The binder covers one continuous patch of the target, a VOC domain-containing protein. One side of the patch is a helix running from Glu18 through Ala22 to Ser26, and the loop after it, from Gly28 to Arg33, carries charged Glu30, Asp32 and Arg33. The other side is a short helical stretch, His107 to Asp111, ending in the loop residues Gly112 and Tyr113. The patch is therefore mixed: greasy at Ala22, Val25, Val109 and Val110, positive at Arg33, negative at Glu18, Glu30 and Asp111.

Target sequence: MTFIRRFDHVGITVSDLEAVTAFFVSLGLEADRKMAVEGEFLDTVIGMTDARTEIVMLRPPGGGTTLELSSFTRPDHLPGSPAAPANELGLRNVAFEVHDLQAAVDHAVVDGYGLVGGIGEYEGEWRMAYVRGPEGIIVSLAERIEK

The binder is a 94-residue minibinder that lays a four-stranded sheet over this patch.

Starting binder sequence: GRYVDIDEDEVRRYIEELNDPEVARRYLDALDELLDDERFEVIFYAFLAASGGLRVIQVAFRNKSDPNLIAALFLVYYEDGSVFYSRIKTFRIR

Structure prediction before any mutation:
Amino acid sequence: MTFIRRFDHVGITVSDLEAVTAFFVSLGLEADRKMAVEGEFLDTVIGMTDARTEIVMLRPPGGGTTLELSSFTRPDHLPGSPAAPANELGLRNVAFEVHDLQAAVDHAVVDGYGLVGGIGEYEGEWRMAYVRGPEGIIVSLAERIEK
Amino acid sequence: GRYVDIDEDEVRRYIEELNDPEVARRYLDALDELLDDERFEVIFYAFLAASGGLRVIQVAFRNKSDPNLIAALFLVYYEDGSVFYSRIKTFRIR
């Protein structure tokens, strides 16, 4: 018997839901319409009383594992670590394969975001970079090198 | 997702089709100012039709004498022209 059936999604708590959504849409993810979540089910699952959040589900083109952006309106979000280096304990990044890494990096840079480091190559198979997105979210982007 | 390179006329048409006259005016004014400013040159005009009915316009200009100084118009909007997110910003890269 196995417990996990599939990797369903990753949740990210954010302060500015629209800005973070716009960033991921600019990378090619699909955004569902924003929705509010509150009530006893939410309170039970997250261990809070009278909580309310607004969410956007982000899906890669063609389906698959999603991101859930959540912005708390009750209670307000707590501060995070927007400058966290890659070796800070916890969830480090969300990672995507992209068609054209240099183009994705160029678009992120002209929108005021940057690289955590540089563009690297892994075993002649992949080009990779960490983009520091809105609110300090690290996005790992990788492009397969064609031979 | 991939961006498509577009031209100035296409950018203007997309902005004029917004169902938000204030944002449209702000973006057209910013575009006109930057195009008329001899200190800046356009890097690209780009368009992305994201799945789910959102569209993205990115327009970027670089200062000719200070190449780390970027002026960027970033716009995300629905197919019906309603604005989802808008940002016009001048900033230094690096």

At the start, binder Tyr3 reaches Ser26 and His107, Phe44 and Phe91 cover the Val110 region, Leu54 sits on Val25, Tyr78 lies on Arg33, and Arg87 forms a salt bridge with Asp111. Every structure and every binding result described here comes from a predictive model, not from a laboratory measurement, so whether any of these designs really binds is unknown. Each variant is compared with the baseline, meaning the best design so far.

Leu54, Ile70 and Phe91

Problem: What happens when three greasy strand residues change at once? The swaps are p.Leu54Pro on strand 2, p.Ile70Glu on strand 3 and p.Phe91Leu on strand 4. In the baseline, Leu54 packs against target Val25, Ile70 only grazes Val110, and Phe91 covers Val110, Asp111 and Gly112.

Solution: The variant is predicted to be strongly damaging, and the baseline stays. The model no longer settles on a placement for any of the three residues, so there are no new contacts to read. One likely contributor is proline, which fits poorly inside a strand, but the swaps cannot be separated.

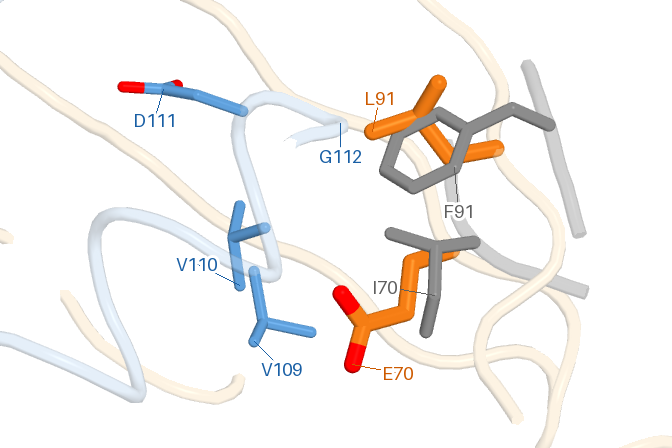
Binder swaps p.Phe91Leu and p.Ile70Glu near target Val109, Val110, Asp111 and Gly112, with the old side chain in gray, the new one in orange and the target's residues in blue. Dashes in these pictures mark polar contacts in a single prediction; the text follows the consensus of the predictions, so the two can differ.

Tyr3, Phe74 and Ile93

Problem: Can the edges of the interface take smaller or charged side chains? The swaps are p.Tyr3Asp in the first loop, p.Phe74Leu on strand 3 and p.Ile93Glu near the C-terminus. Tyr3 packs on Ser26 and His107 and its side chain hydrogen-bonds to the backbone of Ser26. Phe74 packs on Ala22, Ser26 and Asp111, and Ile93 on Val109.

Solution: Predicted affinity falls, and the baseline is unchanged. Asp3 holds no lasting contact with the target, Leu74 just brushes Asp111, and Glu93 still packs on Val109, while Ile70 now packs on Val110. The loss of Tyr3's large aromatic ring probably matters, though the result belongs to all three swaps together.

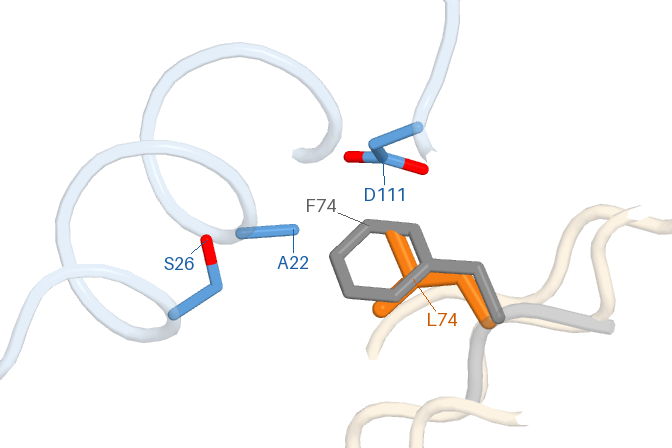
Binder swap p.Phe74Leu beside target Ala22, Ser26 and Asp111.

Val56 and Tyr78

Problem: Does a positive side chain suit the strand that faces Arg33? Here p.Val56Thr on strand 2 joins p.Tyr78Arg on strand 3. Val56 lightly touches Val25 and Ser26, while Tyr78 lays its ring against target Arg33.

Solution: The pair is predicted to destabilize the complex severely, so neither swap is kept. Neither new residue has a placement the model trusts. A plausible reason is repulsion, since Arg78 would bring a second positive charge toward Arg33.

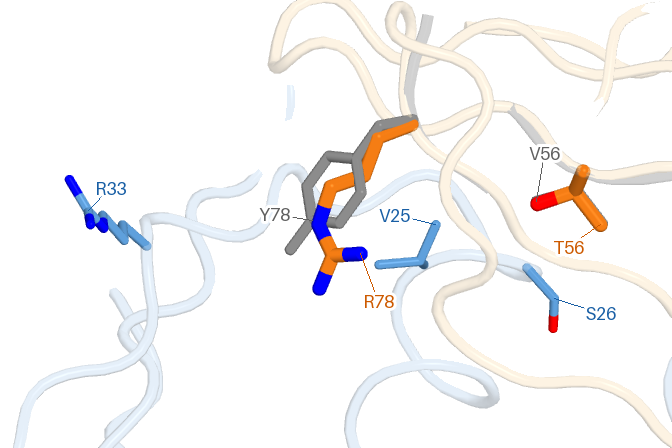
Binder swaps p.Val56Thr and p.Tyr78Arg near target Val25, Ser26 and Arg33.

Tyr3, Tyr78 and Ser82

Problem: What if the aromatic residues grow and a negative charge is added nearby? The variant combines p.Tyr3Trp, p.Tyr78Trp and p.Ser82Glu. Tyr3 works on Ser26 and His107, Tyr78 on Arg33, and Ser82, in the loop after strand 3, has no lasting contact.

Solution: This one is predicted to bind more tightly, and all three swaps enter the baseline. Trp3 keeps the packing and the hydrogen bond of Tyr3, Trp78 stays on Arg33, and Glu82 forms a salt bridge with Arg33. Gln58 also gains packing on Val110. The new opposite-charge pair is a likely help, but the gain is shared among the three.

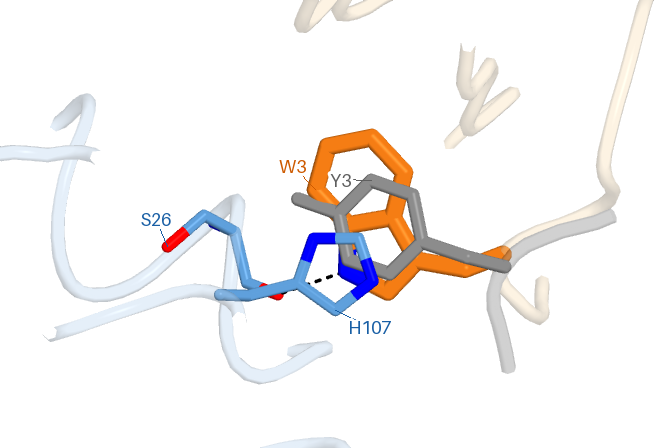
Binder swap p.Tyr3Trp at target Ser26 and His107.

Gln58 and Phe91

Problem: Can polar groups be rearranged around Asp111? The swaps are p.Gln58Ser on strand 2 and p.Phe91Tyr on strand 4. Gln58 hydrogen-bonds to His107, both side chain and backbone, and to Asp111, and packs on His107 and Val110. Phe91 packs on Val110, Asp111 and Gly112.

Solution: The variant is expected to reduce affinity, and the baseline holds. Tyr91 gains hydrogen bonds to the backbone from Val109 to Gly112, but Ser58 barely meets Asp111. Phe44 loses His107, Ala60 loses Val110, and Phe74 loses Ala22. Serine is probably too short to do glutamine's work.

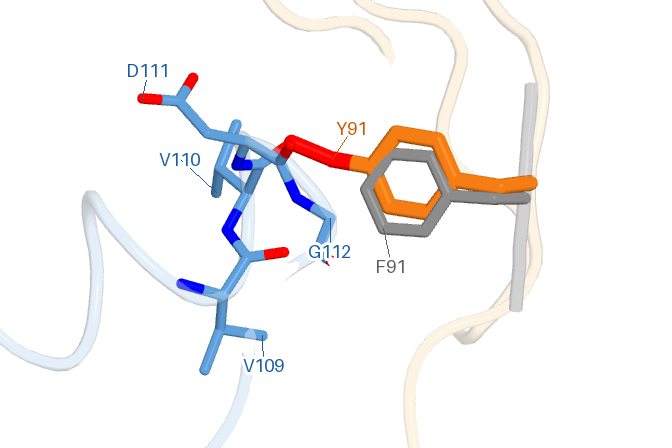
Binder swap p.Phe91Tyr against target Val109, Val110, Asp111 and Gly112.

Trp3, Trp78 and Phe84

Problem: How much do the large aromatic side chains matter? Three are replaced together: p.Trp3His, p.Trp78Glu and p.Phe84Ile. Trp3 sits on Ser26 and His107, Trp78 on Arg33, and Phe84, on strand 4, on Glu18 and Thr21.

Solution: A large drop in affinity is predicted, and the baseline keeps all three aromatics. None of the replacements finds a reliable position. Glu78 has the opposite charge to Arg33, yet that does not rescue the variant. The shared loss of bulky, greasy surface is a reasonable explanation.

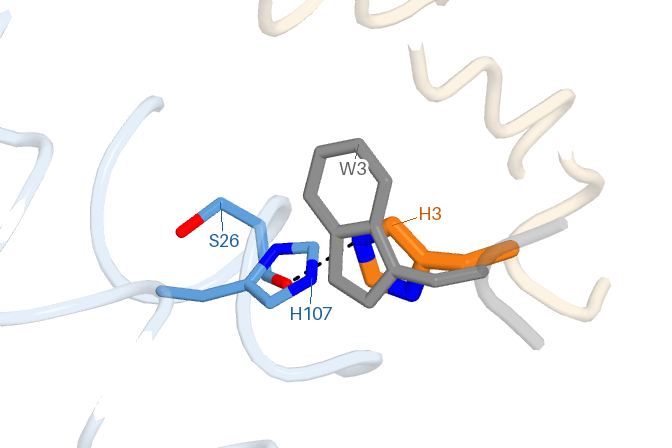
Binder swap p.Trp3His near target Ser26 and His107.

Leu48, Leu54 and Glu82

Problem: Can the leucines over the first helix be resized while the charge at position 82 is reversed? The swaps are p.Leu48Ala on strand 1, p.Leu54Tyr on strand 2 and p.Glu82Lys. Leu48 packs on Ser26, Leu54 on Val25, and Glu82 pairs with Arg33.

Solution: The combination is predicted to be heavily damaging and is dropped. Tyr54 packs on Val25 and also Ala31, but Ala48 has no lasting contact, and Lys82 places like charge close to Arg33. Trp3 loses its hydrogen bond to Ser26, and Gln58 its packing on Val110. Charge repulsion at Arg33 is one likely cause among several.

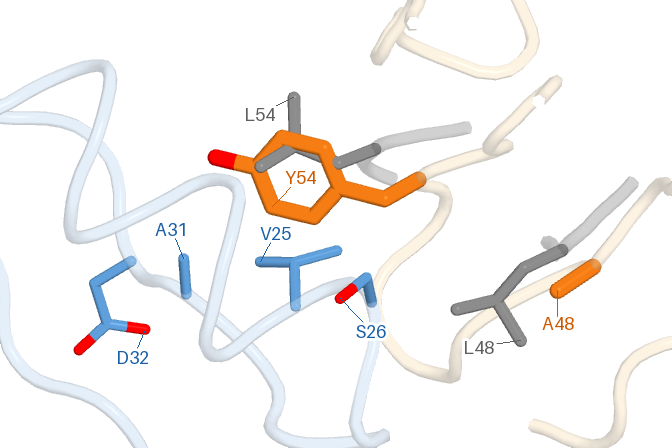
Binder swaps p.Leu54Tyr and p.Leu48Ala around target Val25, Ser26, Ala31 and Asp32.

Ile70 and Asp80

Problem: Is every negative charge near Arg33 needed? The variant trims strand 3 with p.Ile70Val and neutralizes the following loop with p.Asp80Asn. Ile70 barely reaches Val110, while Asp80 has a salt bridge with Arg33.

Solution: Both swaps are predicted to be tolerated, with affinity about level, so the baseline is not replaced. Val70 touches Val110 as lightly as before, and Asn80 only grazes Arg33. Glu82 is still present, which may be enough to answer the positive charge.

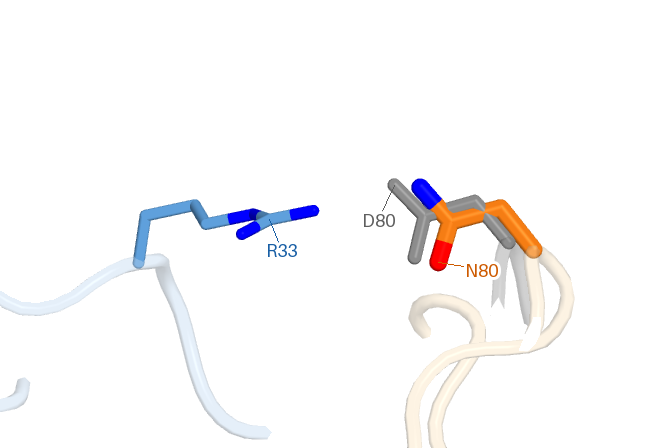
Binder swap p.Asp80Asn beside target Arg33.

Gly52, Leu54 and Arg94

Problem: Can the turn between strands 1 and 2 carry a bulky ring? This variant brings p.Gly52Tyr in that loop, p.Leu54Val on strand 2 and p.Arg94Leu at the C-terminus. Gly52 lightly touches Glu30 and Ala31, Leu54 packs on Val25, and Arg94 has no steady contact.

Solution: The model expects far weaker binding, and the baseline stands. Tyr52 does pack on Glu30, Trp78 reaches Asp32, and Arg87 packs on Asp111. Against that, Val54 hardly touches Val25, and Gln58 loses its hydrogen bond to Asp111. These contacts do not fully explain so large a fall.

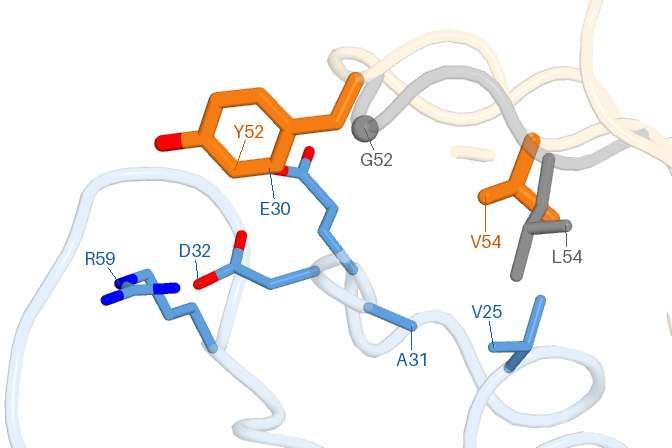
Binder swaps p.Gly52Tyr and p.Leu54Val near target Val25, Glu30, Ala31, Asp32 and Arg59.

Ser51 and Arg94

Problem: What does a negative charge do beside target Glu30? The swaps are p.Ser51Asp in the loop between strands 1 and 2, and p.Arg94Gln at the C-terminus. Ser51 hydrogen-bonds to and packs on Glu30; Arg94 touches nothing steadily.

Solution: Little change in affinity is predicted, and the baseline remains. Asp51 still packs on Glu30 despite the like charge, and Gln94 makes no lasting contact. The site may be exposed enough for water to soften the repulsion.

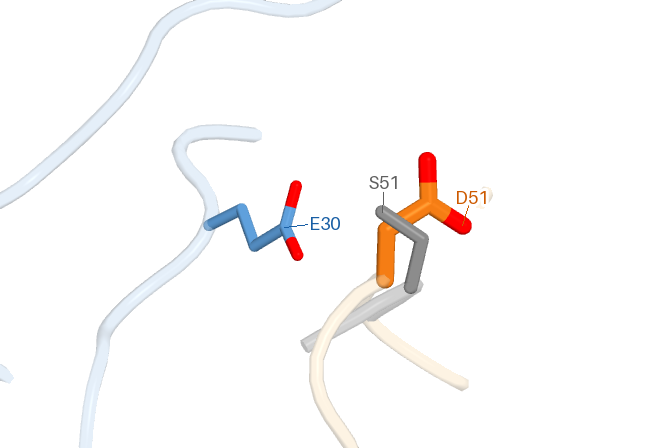
Binder swap p.Ser51Asp facing target Glu30.

Ala50 and Phe74

Problem: Can a small strand residue reach the Val25 to Glu30 region if it becomes polar? The swap p.Ala50Asn on strand 1 comes with p.Phe74Leu on strand 3. Ala50 barely touches Val25; Phe74 packs on Ala22 and Asp111.

Solution: The pair is predicted to be advantageous, and both swaps join the baseline. Asn50 packs on Val25 and Glu30, and its side chain hydrogen-bonds to the backbone of Leu29. Leu74 keeps only Asp111. Trp78 gains Asp32 and Arg87 gains packing on Asp111, while Ser51 stops packing on Glu30. Asparagine's longer, polar side chain is the likelier source of the gain, though nothing isolates it.

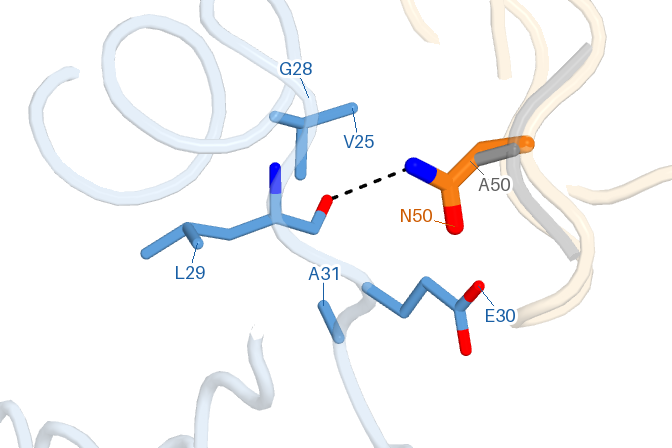
Binder swap p.Ala50Asn by target Val25, Gly28, Leu29, Glu30 and Ala31.

Glu38 and Ala72

Problem: Does an extra polar group help near Val110? The variant carries p.Glu38Pro, in a loop with no steady target contact, and p.Ala72Ser on strand 3, where Ala72 grazes Val110.

Solution: Predicted affinity stays about where it was, so the baseline does not move. Ser72 hydrogen-bonds to the backbone of Val110, but Asn50 loses its packing on Val25, and Pro38 still touches nothing. The gain and the loss may roughly cancel.

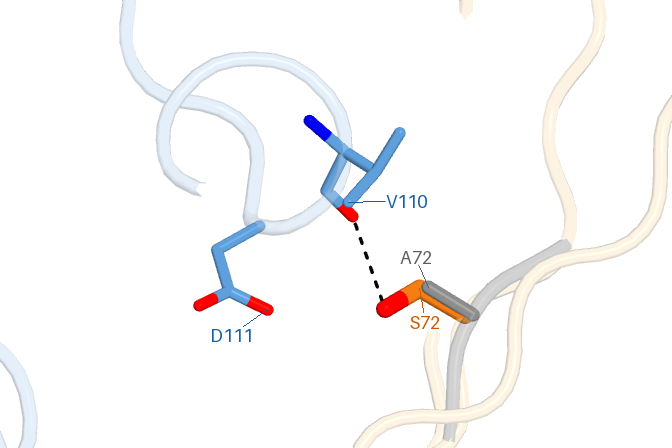
Binder swap p.Ala72Ser at target Val110 and Asp111.

Val11, Tyr27 and Lys89

Problem: What do residues away from the contact surface contribute? The swaps are p.Val11Ala on helix 1, p.Tyr27His on helix 2 and p.Lys89Gln on strand 4. None of the old residues has a steady contact with the target.

Solution: The trio is predicted to be tolerated, with no clear shift, and is not carried forward. Gln89 brushes Asp111 and Val76 gains packing on Ala22, while Arg87 loses its packing on Asp111. With so little contact at the changed positions, a flat result is unsurprising.

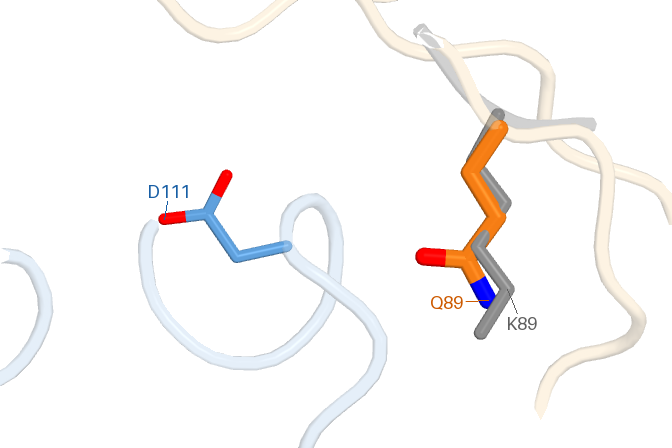
Binder swap p.Lys89Gln near target Asp111.

Trp3, Leu74 and Arg87

Problem: Can Arg87 lose its charge if aromatic packing is restored nearby? The swaps are p.Trp3Tyr, p.Leu74Phe and p.Arg87Asn on strand 4. Trp3 holds Ser26 and His107, Leu74 packs on Asp111, and Arg87 has a salt bridge with Asp111 and a hydrogen bond to Tyr113.

Solution: The variant is predicted to bind more weakly, and the baseline keeps its residues. Tyr3 repeats Trp3's contacts and Phe74 spreads over Ala22, Ser26 and Asp111, but Asn87 has no steady contact. Losing the positive charge opposite Asp111 is the probable cost.

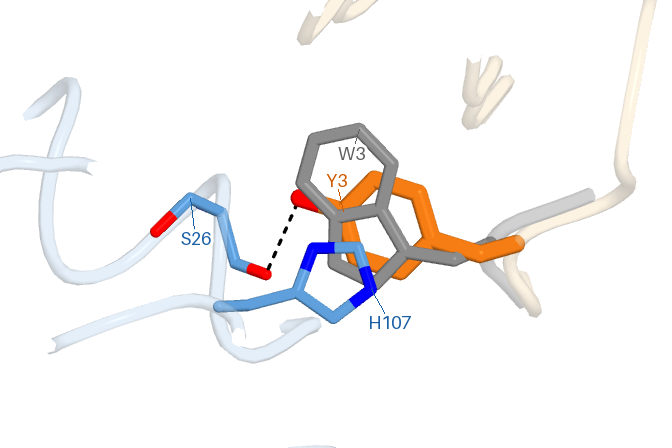
Binder swap p.Trp3Tyr over target Ser26 and His107.

Trp78 and Phe84

Problem: Does it matter which aromatic sits where? Here p.Trp78Phe shrinks one ring on strand 3 and p.Phe84Trp enlarges another on strand 4. Trp78 packs on Asp32 and Arg33, Phe84 on Glu18 and Thr21.

Solution: Affinity is predicted to fall, leaving the baseline as it is. Trp84 adds packing on Lys34 and Val56 and a hydrogen bond to the backbone of Glu18. Phe78 keeps Arg33 but not Asp32, and Asn50 loses Val25. The added contacts do not explain the drop; the smaller ring at 78 may be part of it.

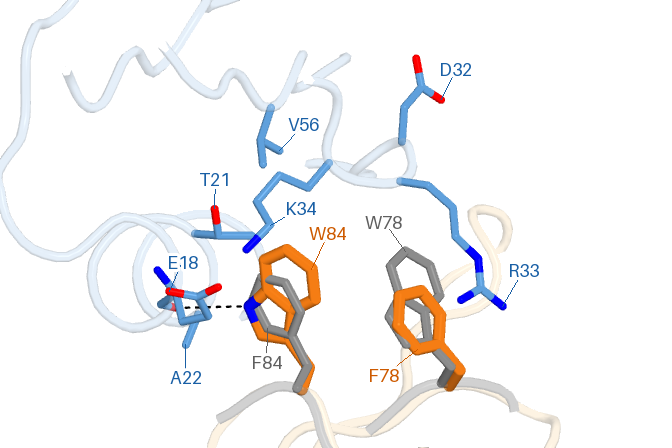
Binder swaps p.Phe84Trp and p.Trp78Phe around target Glu18, Thr21, Ala22, Asp32, Arg33, Lys34 and Val56.

Phe44, Leu74 and Glu82

Problem: Can greasy bulk at position 74 make up for a lost charge? The swaps are p.Phe44Met on strand 1, p.Leu74Trp on strand 3 and p.Glu82Leu. Phe44 packs on His107 and Val110, Leu74 on Asp111, and Glu82 pairs with Arg33.

Solution: The set is expected to reduce affinity and is set aside. Met44 keeps its partners and Trp74 reaches Ala22, Phe23, Asp111 and Tyr113, yet Leu82 has no lasting contact. Asn50, Trp78 and Arg87 each lose some packing. The missing salt bridge to Arg33 is a likely contributor.

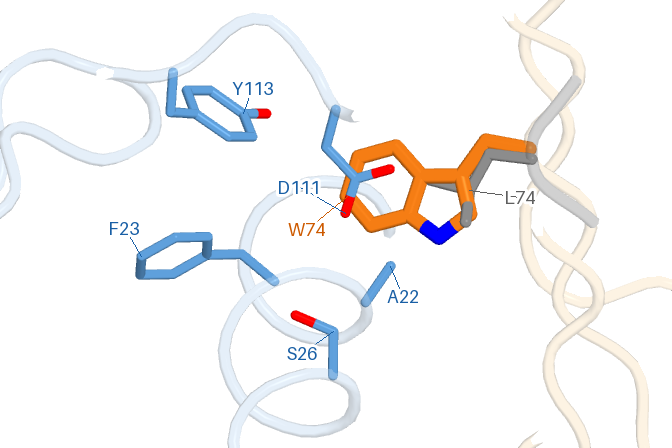
Binder swap p.Leu74Trp among target Ala22, Phe23, Ser26, Asp111 and Tyr113.

Phe44, Ala46 and Asp80

Problem: Will strand 1 accept more polar residues? The variant has p.Phe44Tyr and p.Ala46Thr on that strand, plus p.Asp80Ser in the loop after strand 3. Phe44 packs on His107 and Val110, Ala46 grazes His107, and Asp80 pairs with Arg33.

Solution: Weaker binding is predicted, and the baseline is retained. Tyr44 keeps Val110 but loses His107, and neither Thr46 nor Ser80 holds a steady contact. Asn50 and Trp78 also lose packing. Poorer cover of His107 may be one reason.

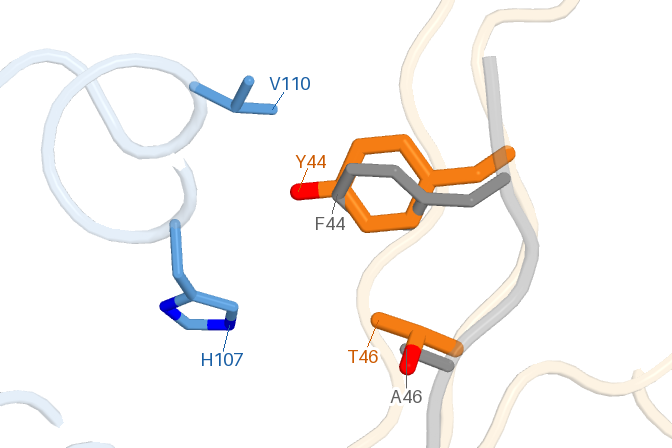
Binder swaps p.Phe44Tyr and p.Ala46Thr near target His107 and Val110.

The best design

The overall best is the baseline carrying p.Tyr3Trp, p.Ala50Asn, p.Phe74Leu, p.Tyr78Trp and p.Ser82Glu. It is predicted to bind far more tightly than the start, with a confidently modelled interface.

Best binder sequence: GRWVDIDEDEVRRYIEELNDPEVARRYLDALDELLDDERFEVIFYAFLANSGGLRVIQVAFRNKSDPNLIAALLLVYWEDGEVFYSRIKTFRIR

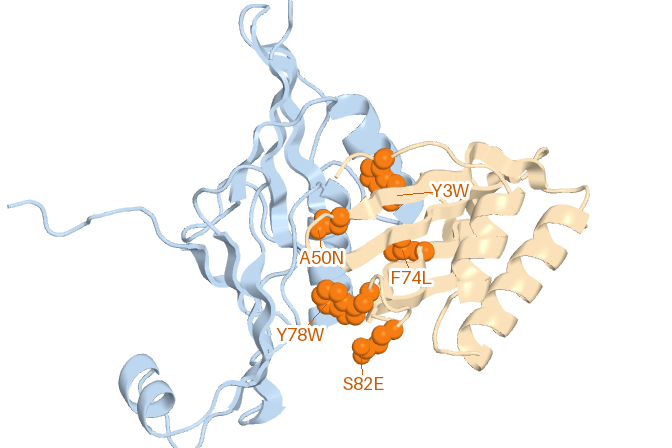
The whole complex, with the target in pale blue, the binder in pale orange and the side chains that differ from the start shown as orange spheres.

What this target wants from a binder

The predictions favor a large aromatic at position 3, over Ser26 and His107. Trp is in the best design and Tyr makes the same contacts, while Asp and His appear only in losing sets. Position 78 favors Trp against Arg33, with negative charge close by at 82. Positive charge facing Arg33 is best avoided, and Asp80 looks replaceable while Glu82 remains.

Near Asp111, the predictions favor keeping Arg87 for its charge and Gln58 for its reach. Phe44 and Phe91 cover the greasy ground around Val110, and Phe84 covers Glu18 and Thr21; every replacement tried at these three sits in a losing set. Over the first helix, Leu48 and Leu54 are worth keeping, and Asn50 adds a polar hold on Leu29.

Some doubt remains. Leu74 appears in both a losing and a winning set, so its own effect is unclear. Most swaps were tried in company, so these are leanings rather than proofs. More contacts did not always mean tighter predicted binding, and changes at positions that barely touch the target, such as 11, 27 and 38, made little predicted difference.